User: What chemical problem does a binder face on this SLAP domain-containing protein from Alkalibacillus? I have an 89-residue helical minibinder to start from.

Target: MQRLMFEPKWDKTIADQDRKWIKAQFNQLIFADDSSIQFTILKHAYNHRNHLLVTVLIHNLSDQPVRLDSTIIDWANQATGTFTVPIDIQAKHSMPWTFIFTDYKTPIDEDDELVIRGWCKKS

Starting binder: SIEEILKEMKSILDEAIAKGGENAEEYSKRLDEKFEEYEEVVEDQGEYSMIYSKLSGVVRVVKKGSGLSDILWEMNSFRETLYNALKNR

In silico complex, binder last:
């Protein structure tokens, strides 16, 4: 059964109303049988420097811990970035995180479901 | 110092909330400028991710021209996050 976790600093700092909101979003999700990493977009915004900030749930649907290290993440061919998440995401756990894209095609369509696809760890 | 910068961001939010969320675009710009200083010195990526998420929430509602209640909701949430970050130092 998929469970929600928080990165330690997120867990210590998150405001109560944000924690409740994220739990509610997570509890609405239905996962197909899948052993991969998937993303659910919770929200996005642009800062005053036109960086695109995307808050997601990272789903580890596999039976093994996963570390996103130098992982290439695309948003529907409109944005791409390479990201490292600083901790393991435990097997069958989902974790909120925010990715920051500085190179993207504008404008992003707010009405489309945004899918962050793929990651690649290269050695 | 990181602690001083976090306190300054919280102070900007204290002022904005005391004014009922009025003039929010100017406050959001001041917040973003202070966040640039934070960005240059922050080491903990979880803290960075959390605080940037909260800044983006405030900027989003300001740029959309949201009502004062939505702006205050985001500003209060961000202030609580900054309080928690300072408390844990």
């Amino acid at each position: 059964m998929q469970r929600l976790m928080f990165e330690p600093k997120w867990d210590k700092t998150i405001a109560d109303q944000d924690r409740k909101w994220i739990k509610a979003q997570f509890n609405q999700l239905i996962f197909a049988d899948d052993s991969s990493i998937q993303f659910t977009i919770l929200k996005h915004a642009y800062n005053h420097r036109n960086h695109l900030l995307v808050t997601v749930l990272i789903h580890n649907l596999s039976d093994q811990p996963v570390r996103l290290d130098s992982t290439i993440i695309d948003w529907a061919n409109q944005a791409t970035g390479t990201f490292t998440v600083p901790i393991d995401i435990q097997a069958k756990h989902s974790m909120p995180w925010t990715f920051i894209f500085t190179d993207y095609k504008t404008p992003i369509d707010e009405d489309d479901e945004l899918v962050i696809r793929g990651w690649c760890k290269k050695s | 110092s990181i602690e001083e910068i976090l306190k300054e961001m919280k102070s900007i939010l204290d002022e904005a909330i005391a004014k009922g969320g009025e003039n929010a675009e100017e406050y959001s710009k001041r917040l973003d400028e202070k966040f640039e200083e934070y960005e240059e010195v922050v080491e903990d990526q979880g803290e960075y991710s959390m605080i940037y998420s909260k800044l983006s929430g405030v900027v989003r509602v300001v740029k959309k021209g949201s009502g004062l209640s939505d702006i205050l909701w985001e500003m209060n949430s961000f202030r609580e996050t900054l309080y928690n970050a300072l408390k844990n130092r």

Advisor: It must cover a mixed surface. The target offers hydrophobic side chains at Trp10, Ile14, Leu53, Trp97 and Ile100, bordered by acidic Asp16 and Asp18 and basic Lys9, Lys43 and Arg49. The binder has to shield the greasy parts while repaying any polar group it takes from water. None of these binders has been made or tested, so structures and binding effects alike are predictions.

User: How do the binder edits Glu36 to Gln, Glu39 to Asp and Tyr48 to Phe affect recognition of the target?

Advisor: Predicted recognition looks essentially the same. Both edits in the second helix give up salt bridges to the target's Arg49, while Phe48 rests against target Ile100 as the tyrosine does. Those bridges seem dispensable, perhaps because binder Asp32 still pairs with the arginine. The starting design remains the running best.

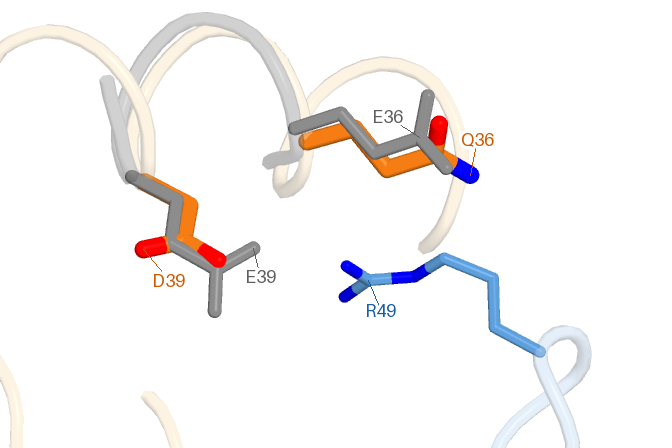
Glu36 to Gln and Glu39 to Asp near target Arg49, with old side chains gray, new ones orange and target residues blue. Only one of the repeated predictions is pictured each time, with dashes for its possible hydrogen bonds; the text counts only contacts that most of the models share.

User: What's the effect of Glu47 to Asp on binding?

Advisor: Neutral, by prediction. The shorter acid, in the third helix, stays against the target's Lys9 and adds a salt bridge to it. Water may compete too well for that pair to matter.

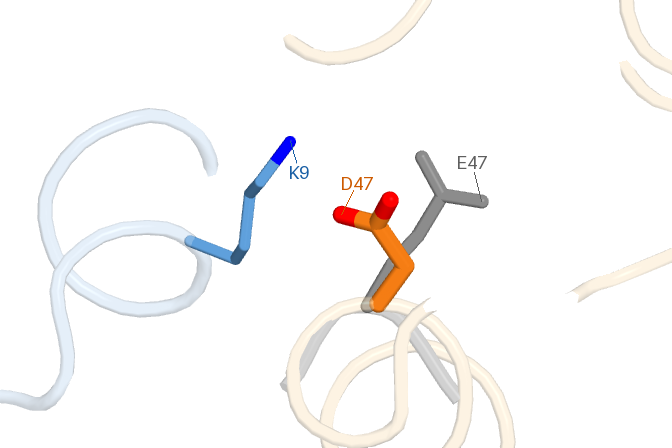
Glu47 to Asp beside target Lys9.

User: Suppose Met50 to Leu, Trp73 to Arg and Asn84 to Lys are introduced. What happens to binding?

Advisor: It is predicted to improve, and this variant becomes the running best. Leu50, in the third helix, keeps the methionine's contacts with target Trp10 and Ile14 and also reaches Thr13. In the fourth helix, Lys84 trades a hydrogen bond to the backbone of target Thr13 for one to that of Ile14, and gains a salt bridge with Asp16. Arg73 loses the tryptophan's hydrogen bonds to target Gln17. Fuller hydrophobic coverage and a complementary charge plausibly outweigh that loss, but no edit can be credited alone.

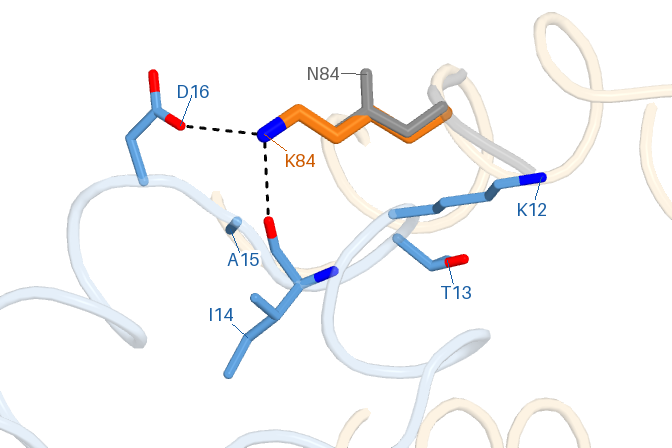
Asn84 to Lys beside the target stretch from Lys12 to Asp16.

User: Evaluate Ser53 to Tyr, Arg60 to Gly and Glu80 to Arg: better binder, worse binder, or equivalent?

Advisor: Equivalent, as modelled. Ser53 touches the target's Thr98, whereas the tyrosine spreads over Trp10, Lys43 and Thr55 and hydrogen bonds to Asp18. Gly60 gives up contact with target His44 and most of that with Ala45, and Arg80 leaves target Ala15 and Asp16 to bond with Gln17. Gains and losses may cancel, so none of these edits is kept.

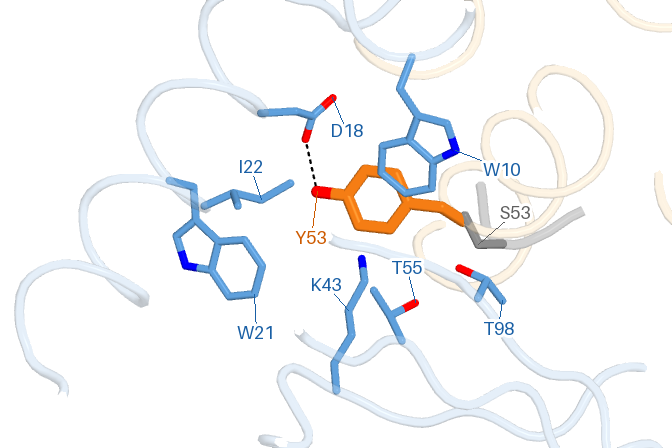
Ser53 to Tyr among target Trp10, Asp18, Lys43, Thr55 and Thr98.

User: Does the Glu80 to Asp variant represent an improvement?

Advisor: No; predicted binding is neither better nor worse. Glu80 lies against the target's Ala15 and hydrogen bonds to the backbone of Asp16, but also brings negative charge near that acid. The shorter aspartate withdraws, probably shedding attraction and repulsion together.

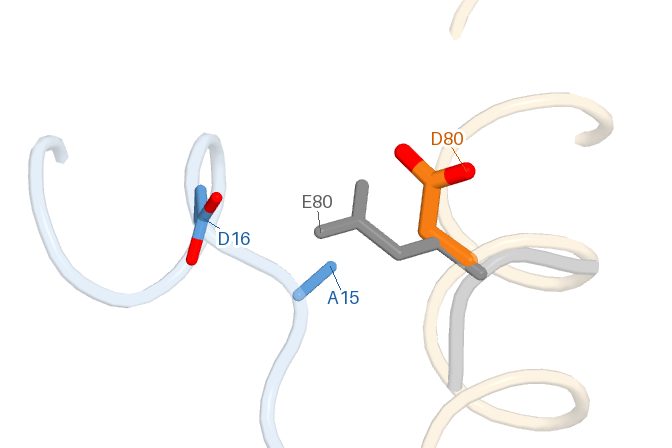
Glu80 to Asp near target Ala15 and Asp16.

User: How does Arg60 to Asp affect recognition?

Advisor: Recognition improves in the prediction, so the edit joins the running best. Both side chains sit in the third helix against the target's Ala45, but the backbone hydrogen bond moves from target His44 to Tyr46. Binder Ser56 also gains a hydrogen bond to target Asn47. A short carboxylate may be well placed to accept a bond from this strand's backbone. Simply removing the arginine seems a weaker explanation, since the variant containing Gly60 shows no gain, though it carries other edits.

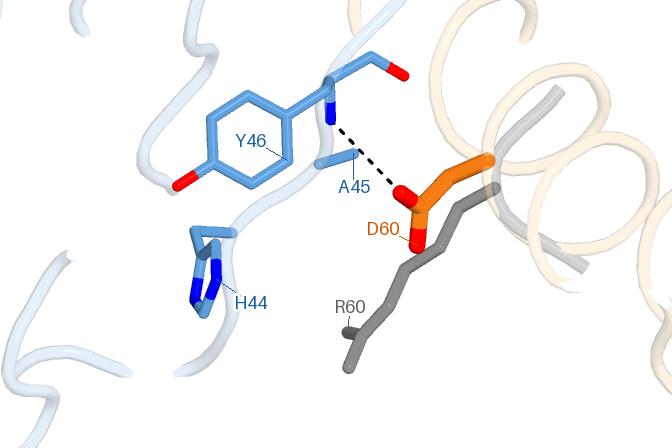
Arg60 to Asp along target His44, Ala45 and Tyr46.

User: What does Lys54 to Tyr do to binding?

Advisor: Neutral is the prediction. Lys54 forms a salt bridge with the target's Asp18 but sits near the like-charged Lys43. Tyrosine instead contacts and hydrogen bonds to Asp18 and Ala15, while binder Ser77 loses its bond to Asp18. It looks like an even exchange of polar partners.

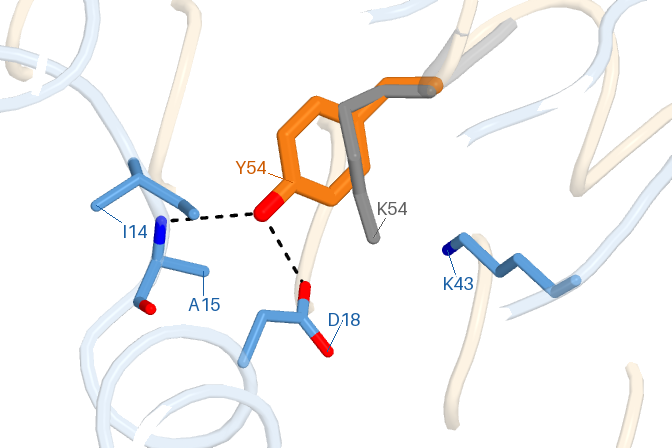
Lys54 to Tyr among target Ile14, Ala15, Asp18 and Lys43.

User: Suppose the binder takes Asp32 to Ala, Ser53 to Met and Gly57 to Asp. What happens?

Advisor: Probably little change in predicted binding. Ala32 loses the salt bridge to the target's Arg49. In the third helix, Met53 extends beyond target Thr98 to Trp10, Lys43 and Thr55, and Asp57 pairs with Lys43. From this variant alone, the changes could be offsetting or each unimportant.

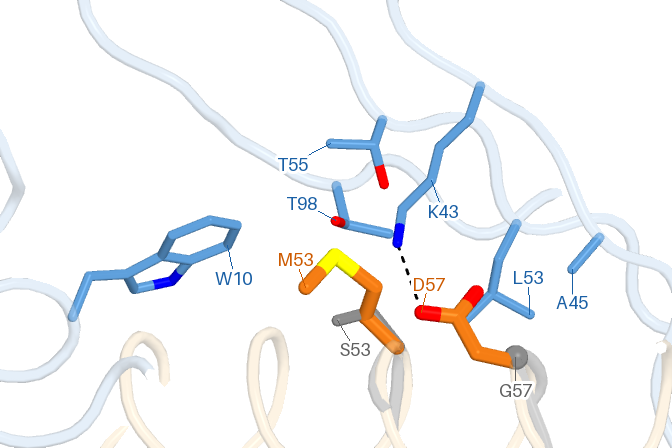
Ser53 to Met and Gly57 to Asp near target Trp10, Lys43, Thr55 and Thr98.

User: Evaluate Asp32 to Ala by itself: better, worse, or equivalent?

Advisor: The computed binding is equivalent. Alanine still touches the target's His48, but the Arg49 salt bridge goes, as does binder Ser28's hydrogen bond to His48. Since this costs nothing evident, Met53 and Asp57 together probably add little in the previous variant.

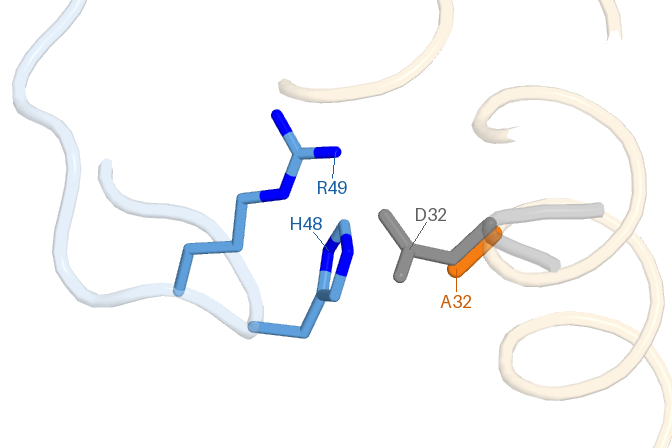
Asp32 to Ala beside target His48 and Arg49.

User: Is Gly57 to Met an improvement?

Advisor: No; binding is expected to hold steady. Glycine only grazes the target's Ala45, while methionine reaches Lys43. There is room for a side chain here, but leaning on a flexible lysine may bury little useful surface.

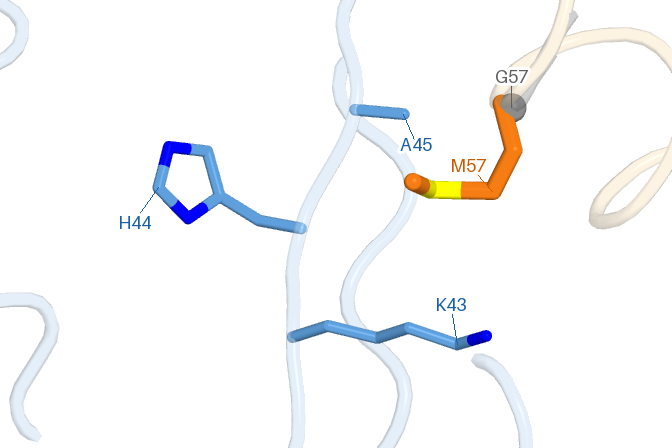
Gly57 to Met near target Lys43, His44 and Ala45.

User: How well does the binder recognise the target with Asp32 to Asn, Glu47 to Lys and Tyr52 to Lys?

Advisor: Predicted recognition suffers, and the running best stands. Tyr52, in the third helix, hydrogen bonds to the target's Asn47 and His51 while its ring covers Leu53 and Ile100. Lysine retains only Ile100 of these partners and turns toward Thr98. Asn32 swaps the salt bridge with target Arg49 for a hydrogen bond to His48, and Lys47 brings positive charge against target Lys9. Losing the tyrosine's combined packing and bonding is the likeliest cause, given that position 32 tolerates alanine, but Lys47 could contribute too.

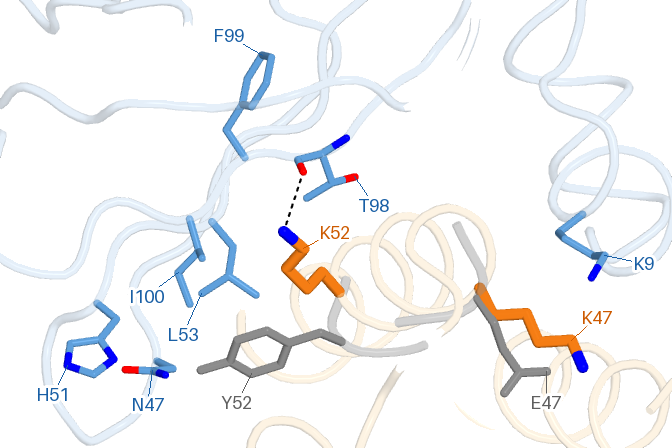
Tyr52 to Lys and Glu47 to Lys with target Lys9, Asn47, His51, Leu53, Thr98 and Ile100.

User: What's the effect of Arg73 to Tyr?

Advisor: Neutral, as computed. Arginine hardly reaches the target's Gln17, and tyrosine settles against it without restoring the original tryptophan's hydrogen bonds. That contact alone appears to be worth little.

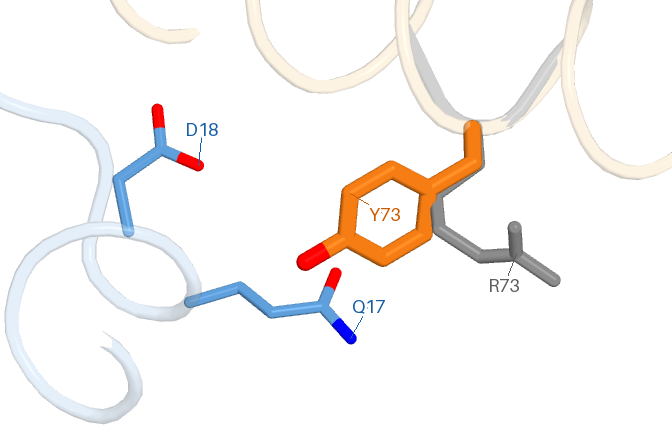
Arg73 to Tyr near target Gln17 and Asp18.

User: Suppose Lys84 to Arg is introduced. What happens to binding?

Advisor: Little change is predicted. Arginine reproduces the lysine's contact with the target's Thr13, its hydrogen bond to the Ile14 backbone and its salt bridge with Asp16. Either long, positive side chain seems to suit this spot.

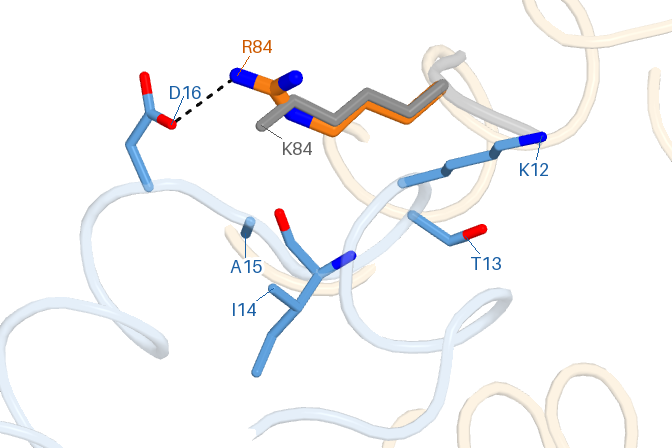
Lys84 to Arg beside target Thr13, Ile14 and Asp16.

User: Evaluate Val59 to Thr: better, worse, or equivalent?

Advisor: Equivalent, according to the prediction. The two residues are similar in shape, and both nestle against the target's Asn47 and His48. These polar neighbours presumably tolerate a hydroxyl in place of a methyl.

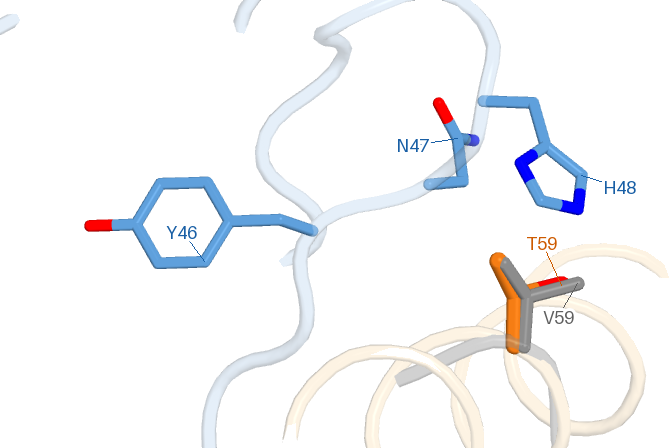
Val59 to Thr near target Tyr46, Asn47 and His48.

User: Does Lys29 to Leu improve binding?

Advisor: No; modelled binding neither rises nor falls. Both side chains lean on the target's His48 from the second helix, which suggests that the contact depends on their hydrocarbon rather than on charge.

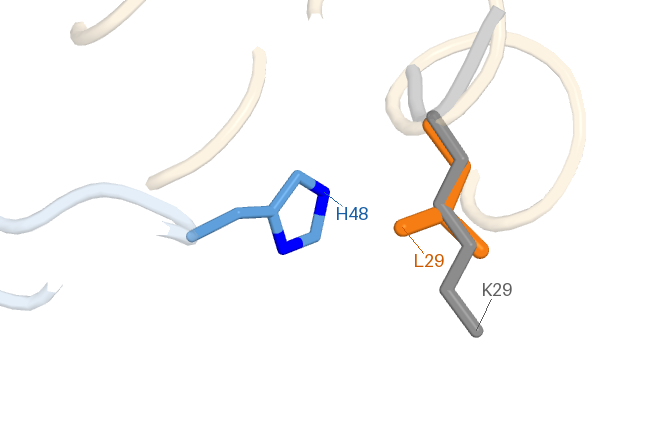
Lys29 to Leu beside target His48.

User: What does Gln45 to Asn do to recognition?

Advisor: It looks essentially unchanged in the prediction. Either amide, near the start of the third helix, merely brushes the target's Pro86 and Trp97, so shortening it has little to disturb.

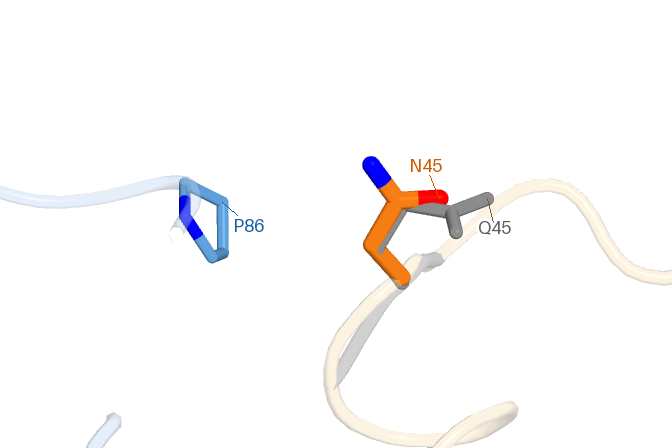
Gln45 to Asn near target Pro86.

User: What's the effect of Leu50 to Gln, Asp60 to Glu and Lys84 to Asn?

Advisor: Negative, by prediction, so the running best is unchanged. Gln50 keeps the leucine's neighbours but sets a polar amide against the target's hydrophobic Trp10 and Ile14. Glu60 loses the contact with target Ala45 and the backbone bond to Tyr46, suggesting that length matters as well as charge. Asn84 bonds to the backbone of target Thr13 and Ile14 but cannot form the Asp16 salt bridge. Binder Gly46 also loses its backbone hydrogen bond to target Trp10. Any of these could contribute, and the variant doesn't separate them.

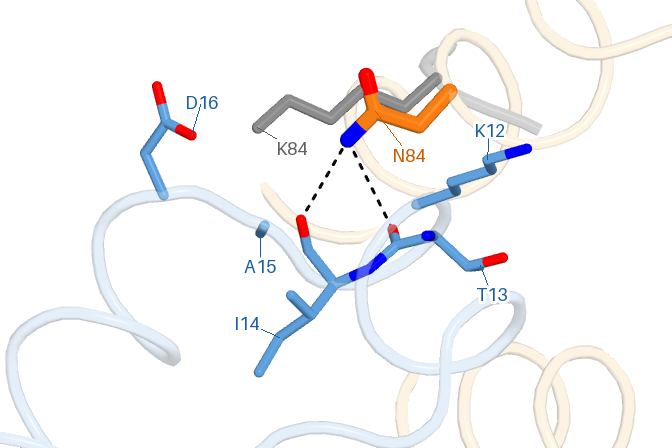
Lys84 to Asn beside target Thr13, Ile14 and Asp16.

User: Suppose Glu36 to Asp, Gly57 to Asp and Ala85 to Val go in together. What happens?

Advisor: Binding is expected to stay much the same. Where the old residues make only glancing contact, Asp36 forms a salt bridge with the target's Arg49, Asp57 forms one with Lys43, and Val85 meets Thr13. Binder Asn88 loses its bond to the backbone of target Lys12, and binder Asp44 its contact with Lys9. The contacts don't clearly explain the lack of gain.

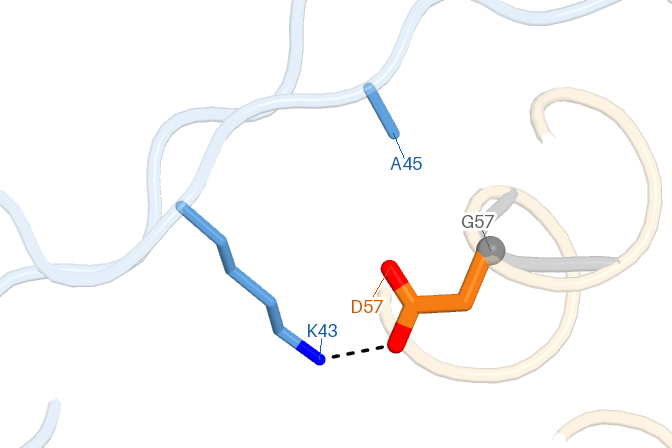
Gly57 to Asp near target Lys43 and Ala45.

User: Evaluate Ser77 to Asn: better, worse, or equivalent?

Advisor: Equivalent in predicted binding. From the fourth helix, the amide hydrogen bonds to the target's Asp18 just as the hydroxyl does, so either small donor appears adequate.

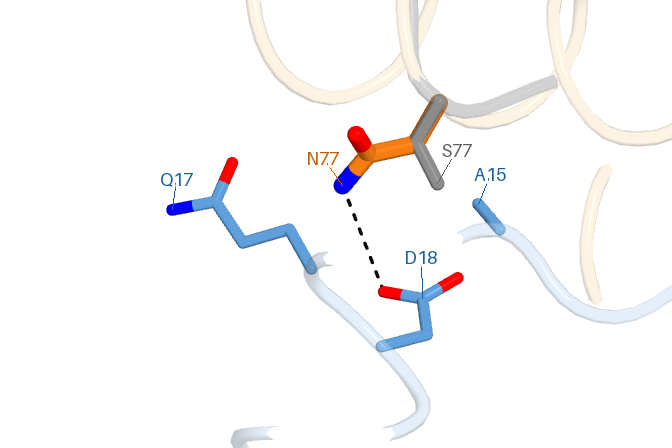
Ser77 to Asn near target Ala15, Gln17 and Asp18.

User: Which design is best overall?

Advisor: The one carrying Met50 to Leu, Arg60 to Asp, Trp73 to Arg and Asn84 to Lys. It is predicted to bind far better than the start, and its interface is modelled with confidence.

Final binder: SIEEILKEMKSILDEAIAKGGENAEEYSKRLDEKFEEYEEVVEDQGEYSLIYSKLSGVVDVVKKGSGLSDILREMNSFRETLYKALKNR

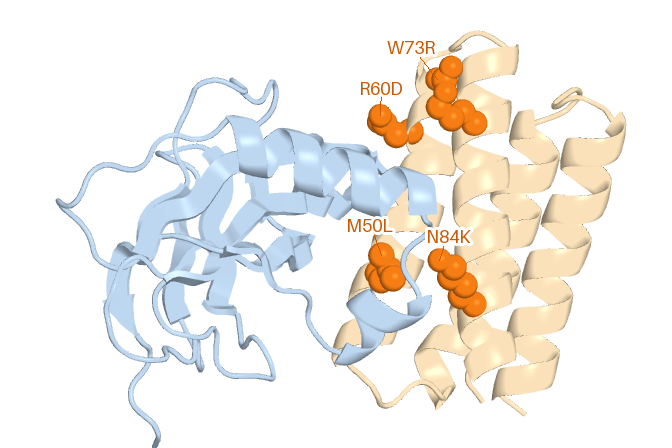
The whole final complex, with the target pale blue, the binder pale orange and side chains that differ from the start as orange spheres.

User: What does this target want from a binder?

Advisor: The predictions favor a third helix that fits closely along the target. At binder position 60 they favor aspartate, which bonds to the backbone of target Tyr46; this is the only gain traced to a single edit. With less certainty, because the evidence comes from combined edits, they favor leucine at 50 against target Trp10 and Ile14, and tyrosine at 52 to cover Leu53 and Ile100 while bonding to Asn47 and His51. On the fourth helix, they point to lysine or arginine at 84, facing target Asp16.

Binder positions 29, 32, 45, 54, 57, 59, 73, 77 and 80 tolerate the single edits tried, and extra bulk at 53 or added salt bridges to target Lys9, Lys43 and Arg49 bring no predicted gain. What the predictions advise against, in the combinations tried, is lysine at 52 and 47, and a polar residue at 50 together with a longer acid at 60 and no positive charge at 84.